The target is Right origin-binding protein: MMQEEIIHSLTQWINQNLGKQLSIDEVAAKSGYSKWHLQRMFRAVTQQTLGDYIRERRLEMAADALCKTRRPVFDIALQFGYDSQQTFSRVFRRQFDQTPTAYRQAMRSQILRGSSAPRHESARGERHTPLASGIL

The starting nanobody, numbered sequentially along its chain: EVQLVESGGGLVQPGGSLTLSCAASGFLIWPYSMAWYRQAPGKKRELVAGINFFDSTIYDDSVKGRFTISRDNAKNSVYLQMNSLRAEDTAVYYCARFRFSILRPADGVWGQGTLVTVSS

Predicted starting complex, target first:
């Protein structure tokens, strides 16, 4: 379907630009459609608003960074456009149902084998390596 | 209508290889996180590998270096290449779709599974 192809192509561009400020106005300018027309097309294909898509994708990239690096949570929050760790944690928790720190610990515990339980150990940093908020 | 169908399981000797496939229908996979889980008899279902919307991958330590998850958005399918198979890899393998966290099995949409048996 042509509308679906247009939106899929646009999402590839969006995904490449998630590391910077990306307003709906900028996406509309890139697409060549008005904001209103773009939002309607985007909702028809994806069943969500463009703003929600961008926020969710940025939070997924932040989640990946939490899992793959030891970077402080605040630095990751700044990278994805949050000016405080508190705001980032609130928005992250809404999407992932865990704070950034708890999510990092759960993902690293699952990946490192042993127990498959997400709350394998205390968050006090008694685990070995992968956990930022458990600061050894 | 949303459906995930796994295939490619079977009997294989230790050291052998298999490729599992997961065909999705009723939805497009590209915006989701996709994962393979496995369940051995009498054990809990455990994460094997995951892949997110921008192809970043994670693996359980027991399979890292031996298994590779991939996806093909054009074919709406997810794959698990399994090499250097061991008896401990014997399990039913499940494909799952997750909107966000692959660590919450209750939030997943699951396939019916495909049996992999590794036996000499």
């Amino acid at each position: 379907m042509m509308q679906e192809e247009i939106i899929h192509s646009l999402t590839q561009w969006i995904n490449q630009n998630l590391g910077k400020q990306l307003s709906i106005d900028e996406v509309a300018a890139k697409s060549g459609y008005s904001k209103w027309h773009l939002q309607r097309m985007f909702r028809a294909v994806t069943q969500q608003t463009l703003g929600d898509y961008i926020r969710e994708r940025r939070l997924e990239m932040a989640a990946d960074a939490l899992c793959k690096t030891r970077r402080p949570v605040f630095d990751i929050a700044l990278q994805f456009g949050y000016d405080s760790q508190q705001t980032f944690s609130r928005v992250f928790r809404r999407q992932f149902d865990q704070t950034p720190t708890a999510y990092r610990q759960a993902m690293r515990s699952q990946i490192l084998r042993g127990s498959s339980a997400p709350r394998h150990e205390s968050a006090r940093g008694e685990r070995h390596t992968p956990l930022a908020s458990g600061i050894l | 209508e949303v459906q995930l169908v796994e295939s490619g399981g079977g009997l294989v000797q230790p050291g052998g290889s298999l490729t599992l496939s997961c065909a999705a229908s009723g939805f497009l996979i590209w915006p989701y996180s996709m994962a393979w889980y496995r369940q051995a008899p009498g054990k809990k279902r455990e994460l094997v590998a995951g892949i997110n919307f921008f192809d970043s991958t994670i693996y359980d330590d027991s399979v890292k270096g031996r298994f590779t998850i991939s996806r093909d958005n054009a074919k709406n399918s997810v794959y698990l290449q399994m090499n250097s198979l061991r008896a401990e890899d014997t399990a039913v393998y499940y494909c799952a779709r997750f909107r966000f966290s692959i660590l919450r099995p209750a939030d997943g949409v699951w396939g019916q599974g495909t049996l992999v048996t590794v036996s000499s």

None of these binders has been made or assayed; all structures and binding effects are predictions.

## Mutant 1: I102N

Q: What happens when isoleucine becomes polar asparagine in the binder's CDR3?

A: I102N leaves predicted binding essentially unchanged. The isoleucine has no stable partner, whereas asparagine rests against target F96 in a shifted pose. Binder S101 gains hydrogen bonds to target E60, but binder L103 leaves target Q110. The starting design remains the reference, the best so far.

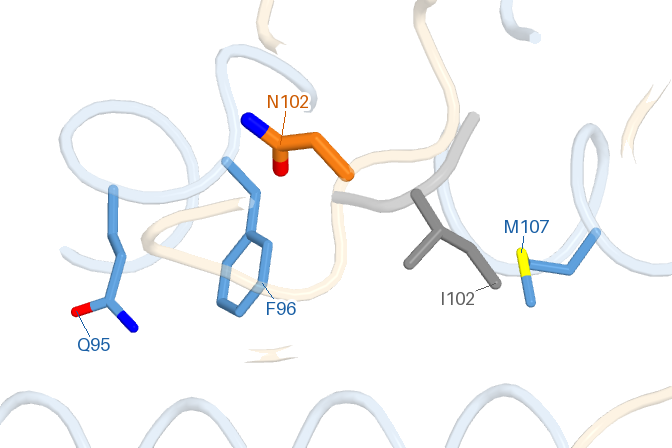
I102N near target Q95, F96 and M107, with the old side chain gray, the new one orange and target residues blue. Only one of the repeated predictions is pictured each time, with dashes for its possible hydrogen bonds; the text goes by what most predictions agree on, which may be fewer bonds.

## Mutant 2: R99L

Q: Can leucine stand in for arginine at CDR3 position 99?

A: R99L is predicted to bind far more weakly. Arginine forms a salt bridge with target E56, which uncharged leucine cannot make. That loss is a likely cause, although the mutant cannot be placed reliably.

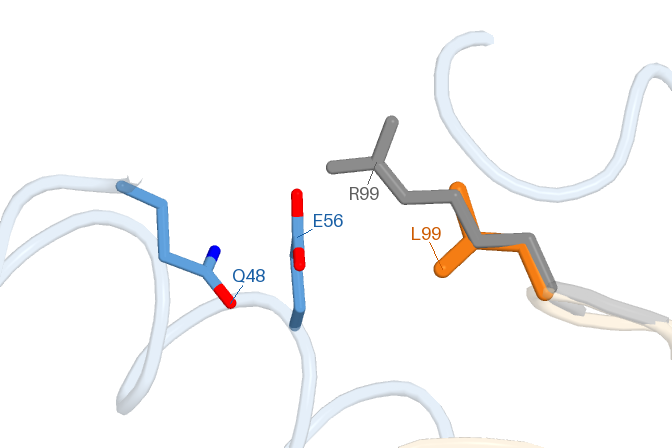
R99L, laid onto the reference pose, with target Q48 and E56.

## Mutant 3: F100Y

Q: What does adding a hydroxyl to the neighboring CDR3 ring do?

A: F100Y greatly reduces predicted binding. Phenylalanine nestles among target E56, E60, Q95 and F96. The mutant has no dependable pose, so we can only infer that the hydroxyl is hard to accommodate there.

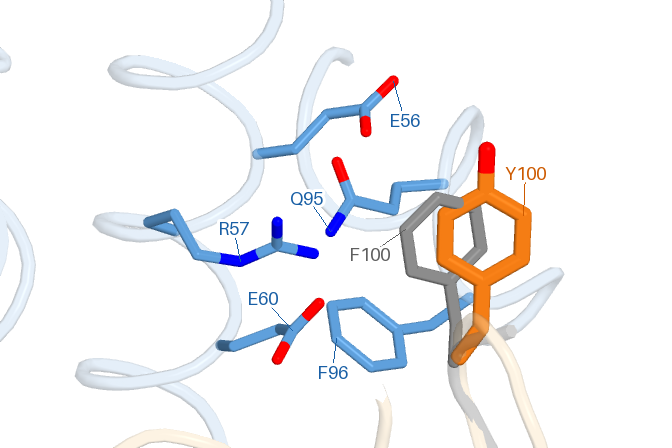
F100Y among target E56, R57, E60, Q95 and F96.

## Mutant 4: N52T

Q: Are asparagine and threonine interchangeable at this CDR2 position?

A: N52T is predicted to impair binding severely. Asparagine only grazes target D64, and the mutant yields no convincing complex. So slight a contact does not explain the effect; perhaps branched threonine disturbs the loop.

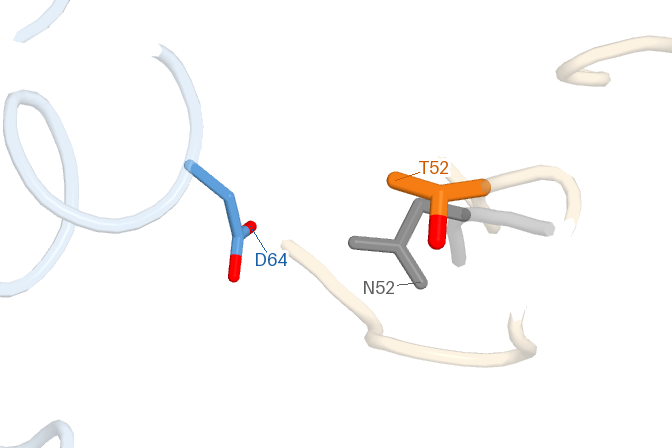
N52T beside target D64.

## Mutant 5: F53R

Q: How does a positive charge fare in place of a CDR2 ring?

A: With F53R, predicted binding is sharply reduced. Phenylalanine lies against target N15, L18, R57 and E60. The mutant's placement is uncertain, but arginine plausibly sacrifices ring packing while bringing like charge near target R57.

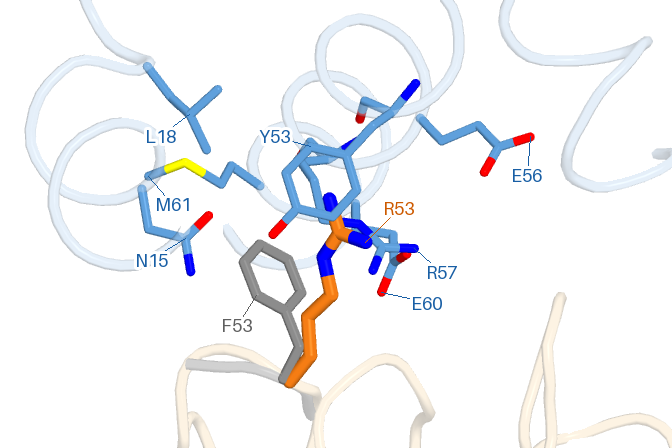
F53R, superimposed on the reference pose, near target N15, L18, R57 and E60.

## Mutant 6: S101G

Q: Does removing this CDR3 side chain matter?

A: Predicted binding is about the same with S101G. Serine and glycine both brush target F96 and Y103. Binder F100 loses its contact with target E60, apparently at little cost. The reference keeps serine.

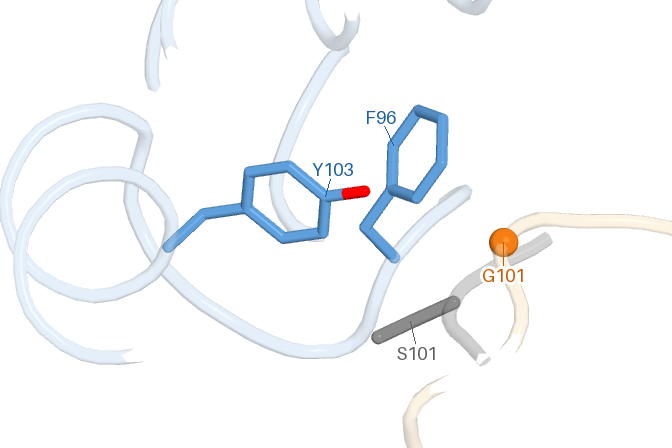
S101G next to target F96 and Y103.

## Mutant 7: L28T

Q: What follows from exchanging a CDR1 leucine for smaller, polar threonine?

A: L28T is predicted to bind more tightly and becomes the reference. Neither residue holds a lasting contact with the target, although binder D61 now meets target S115. Local contacts do not explain the gain; exposing less hydrophobic surface may help.

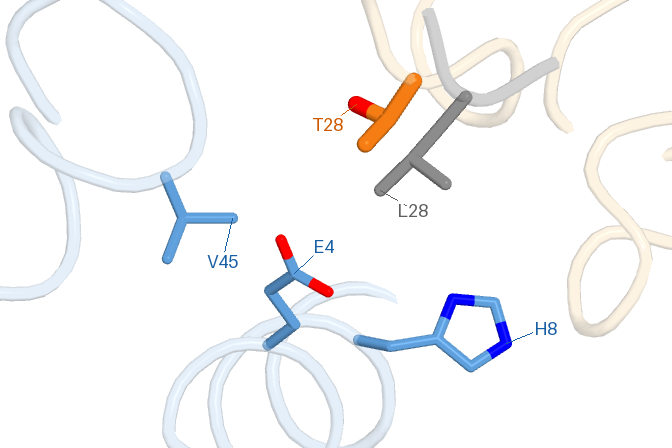
L28T with target E4, H8 and V45.

## Mutant 8: P31L

Q: And if the CDR1 proline becomes leucine?

A: P31L improves predicted binding and joins L28T in the reference. Proline makes only marginal contact with target R57. In a shifted pose, leucine leans on target T46 and hydrogen-bonds to target R57 through its backbone. The added packing or freer backbone may outweigh a lost hydrogen bond between binder D61 and target S115.

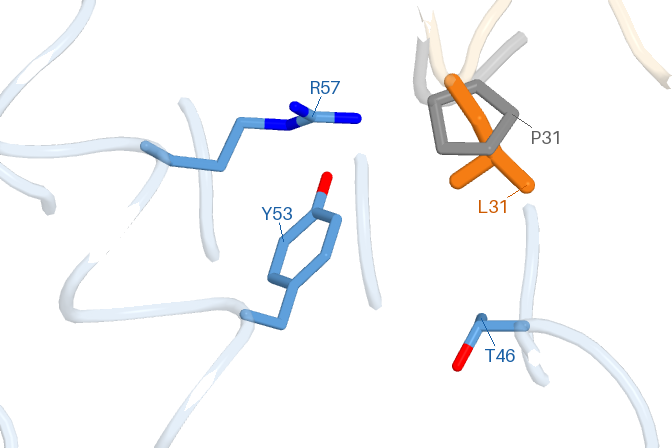
P31L near target T46, Y53 and R57.

## Mutant 9: R99H

Q: How does histidine compare with arginine at binder position 99?

A: R99H is predicted to bind more weakly. The salt bridge to target E56 disappears, the pose moves, and histidine merely skims target E60. Histidine is shorter and mostly neutral, so both replacements tried here suggest a need for reach and positive charge.

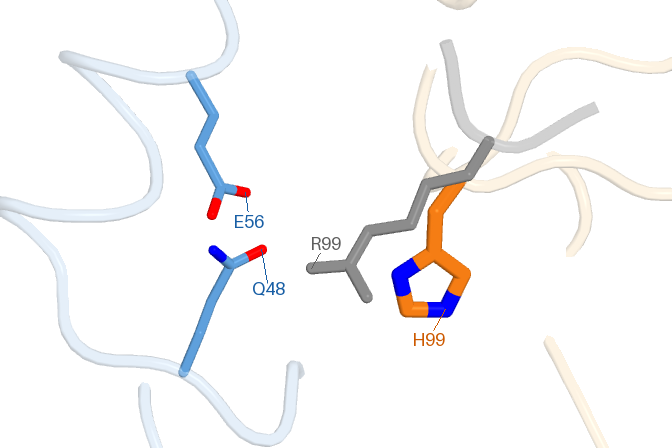
R99H beside target Q48 and E56.

## Mutant 10: F100L

Q: What if binder position 100 stays hydrophobic but becomes aliphatic?

A: Predicted binding is reduced by F100L. Leucine retains target E56 and Q95 but loses E60 and F96, suggesting that the broad ring fills this site better. As the pose shifts, binder R104 loses its salt bridge to target D97, and a new one between binder R99 and target D52 apparently cannot compensate.

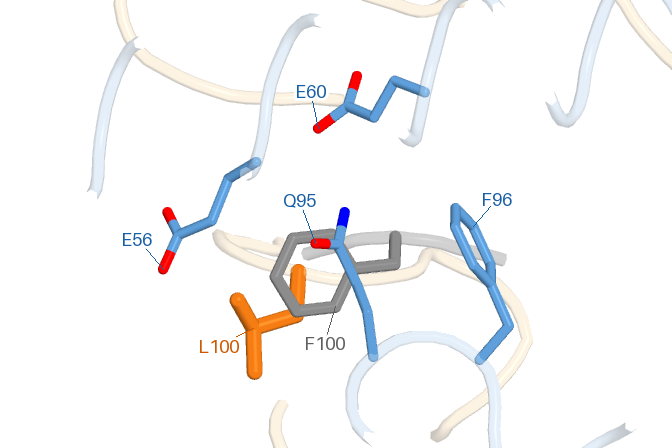
F100L among target E56, E60, Q95 and F96.

## Mutant 11: S56L

Q: What comes of trading a CDR2 serine for leucine?

A: S56L is predicted to impair binding greatly. Serine hydrogen-bonds to target D64 and K68. No trustworthy pose emerges for leucine, whose bulky, nonpolar side chain cannot make those bonds and probably suits this charged patch poorly.

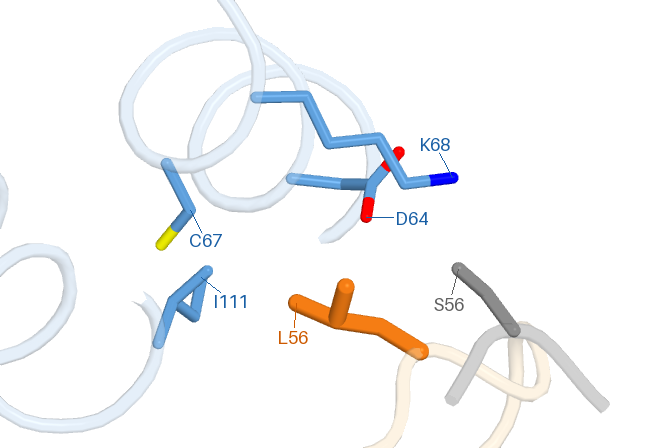
S56L with target D64, C67, K68 and I111.

## Mutant 12: I102N

Q: What does I102N do with L28T/P31L in place?

A: Here predicted binding is improved, and I102N enters the reference. Isoleucine lacks a consistent partner, while asparagine lightly touches target F96, Y103 and M107. The pose adjusts: binder W30 reaches target I7, and binder F54 leaves target D64 and takes over target N15 and L18 from binder F53. This rearrangement may explain the benefit, which evidently depends on the surrounding sequence.

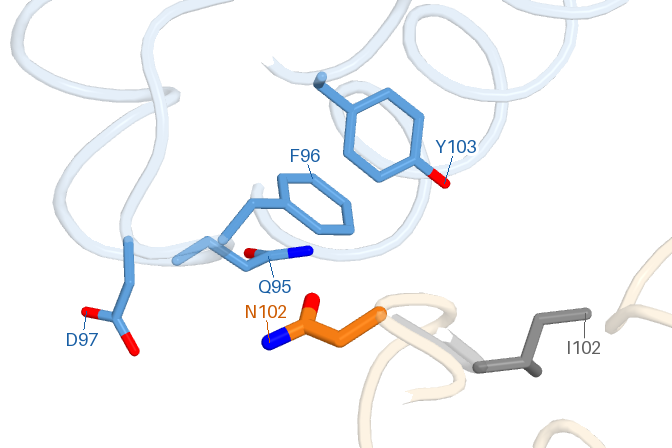
I102N near target Q95, F96, D97 and Y103.

## Mutant 13: F53Y

Q: How does tyrosine fare at binder position 53?

A: F53Y reduces predicted binding. Either ring sits against target R57 and E60, but the pose changes and binder F54 loses target L18. The hydroxyl may therefore act indirectly, by unsettling its neighbor's packing.

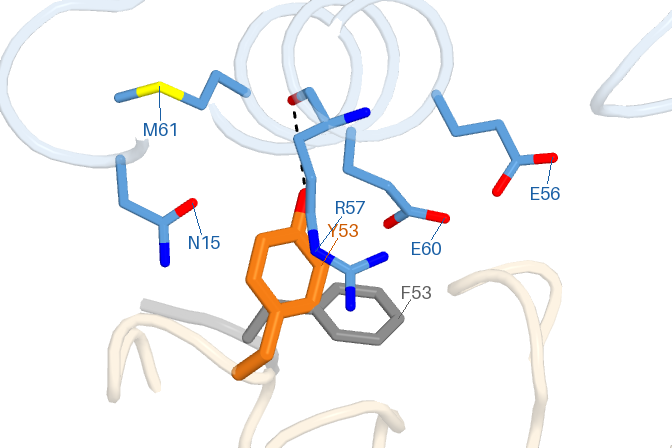
F53Y among target N15, E56, R57, E60 and M61.

## Mutant 14: I58Q

Q: Suppose a CDR2 isoleucine becomes polar glutamine: what then?

A: I58Q is predicted to bind more weakly. Isoleucine presses against target I111, whereas glutamine only grazes target K68, M107 and I111. A lost hydrophobic pairing is the likely reason, and the altered pose also separates binder W30 from target I7 and binder N73 from target H8.

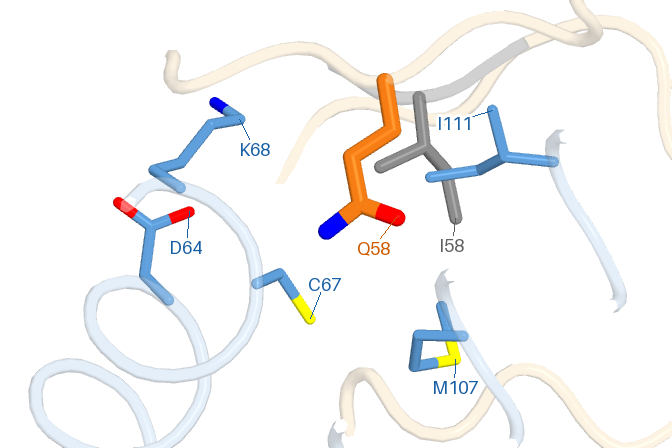
I58Q near target K68, M107 and I111.

## Mutant 15: Y59G

Q: What is the effect of replacing the adjacent tyrosine with glycine?

A: Y59G leaves predicted binding roughly level. Both residues scarcely meet target I111, so the ring seems to add little at the interface. Framework E46 of the binder gains a salt bridge to target R113 in a shifted pose, without net benefit. The reference keeps tyrosine.

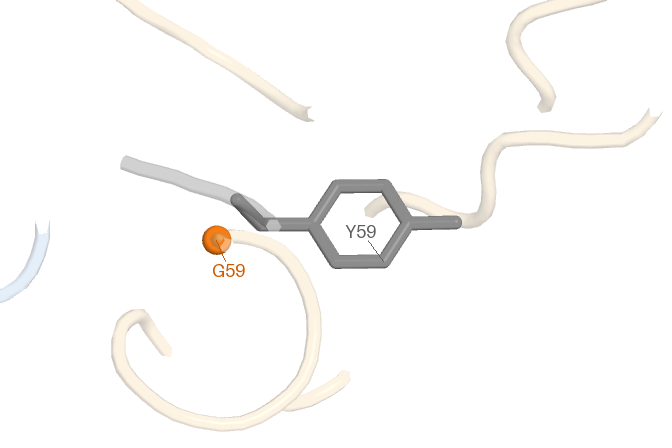
Y59G, with no target residue close enough to draw.

## Mutant 16: N102Q

Q: What if the amide at binder position 102 extends one carbon further?

A: N102Q is predicted to impair binding. Glutamine settles against target F96 and Y103, which asparagine only brushes. However, the pose moves, breaking the hydrogen bonds from binder S56 to target D64 and K68 and from the binder's T57 backbone to target K68. These losses probably outweigh the new contacts.

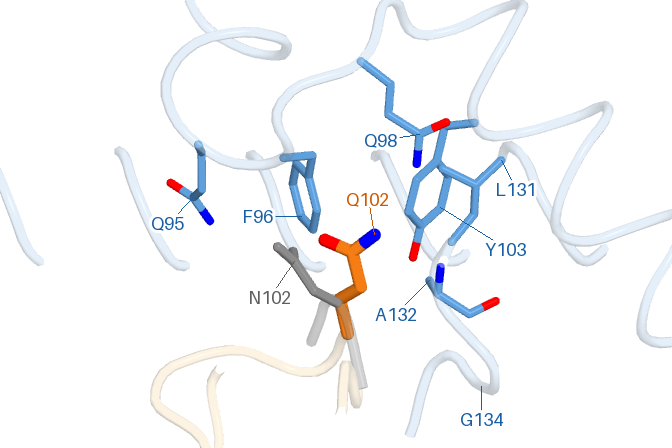
N102Q near target Q95, F96, Q98 and Y103.

## What this target wants

The best design carries L28T/P31L/I102N and is predicted to bind far more tightly than the start: EVQLVESGGGLVQPGGSLTLSCAASGFTIWLYSMAWYRQAPGKKRELVAGINFFDSTIYDDSVKGRFTISRDNAKNSVYLQMNSLRAEDTAVYYCARFRFSNLRPADGVWGQGTLVTVSS

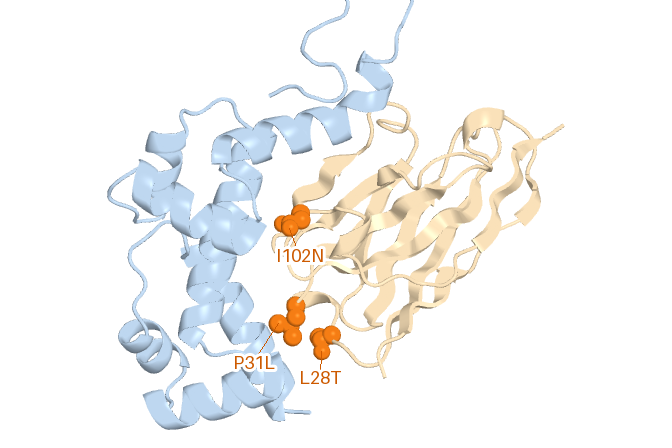
The final complex, with the target pale blue, the binder pale orange and side chains that differ from the start as orange spheres.

In the binder's CDR3, the predictions favor a long, positive R99 facing target E56, and F100 against target Q95 and F96. In CDR2, they favor F53 against target R57 and E60, small, polar S56 bonding to target D64 and K68, and hydrophobic I58 on target I111. They also favor binder N52, which hydrogen-bonds to target D64 in the confidently modelled final complex. Binder W30 and F54 add aromatic packing and binder R104 pairs with target D97, although no mutant probes them.

Around this core, the predictions prefer threonine at binder position 28, leucine at 31 and, with those present, asparagine at 102. They argue against removing the charge at 99, branching at 52, nonpolar bulk at 56, a polar side chain at 58 or a longer amide at 102. Even tyrosine is disfavored in place of the phenylalanines at 53 and 100.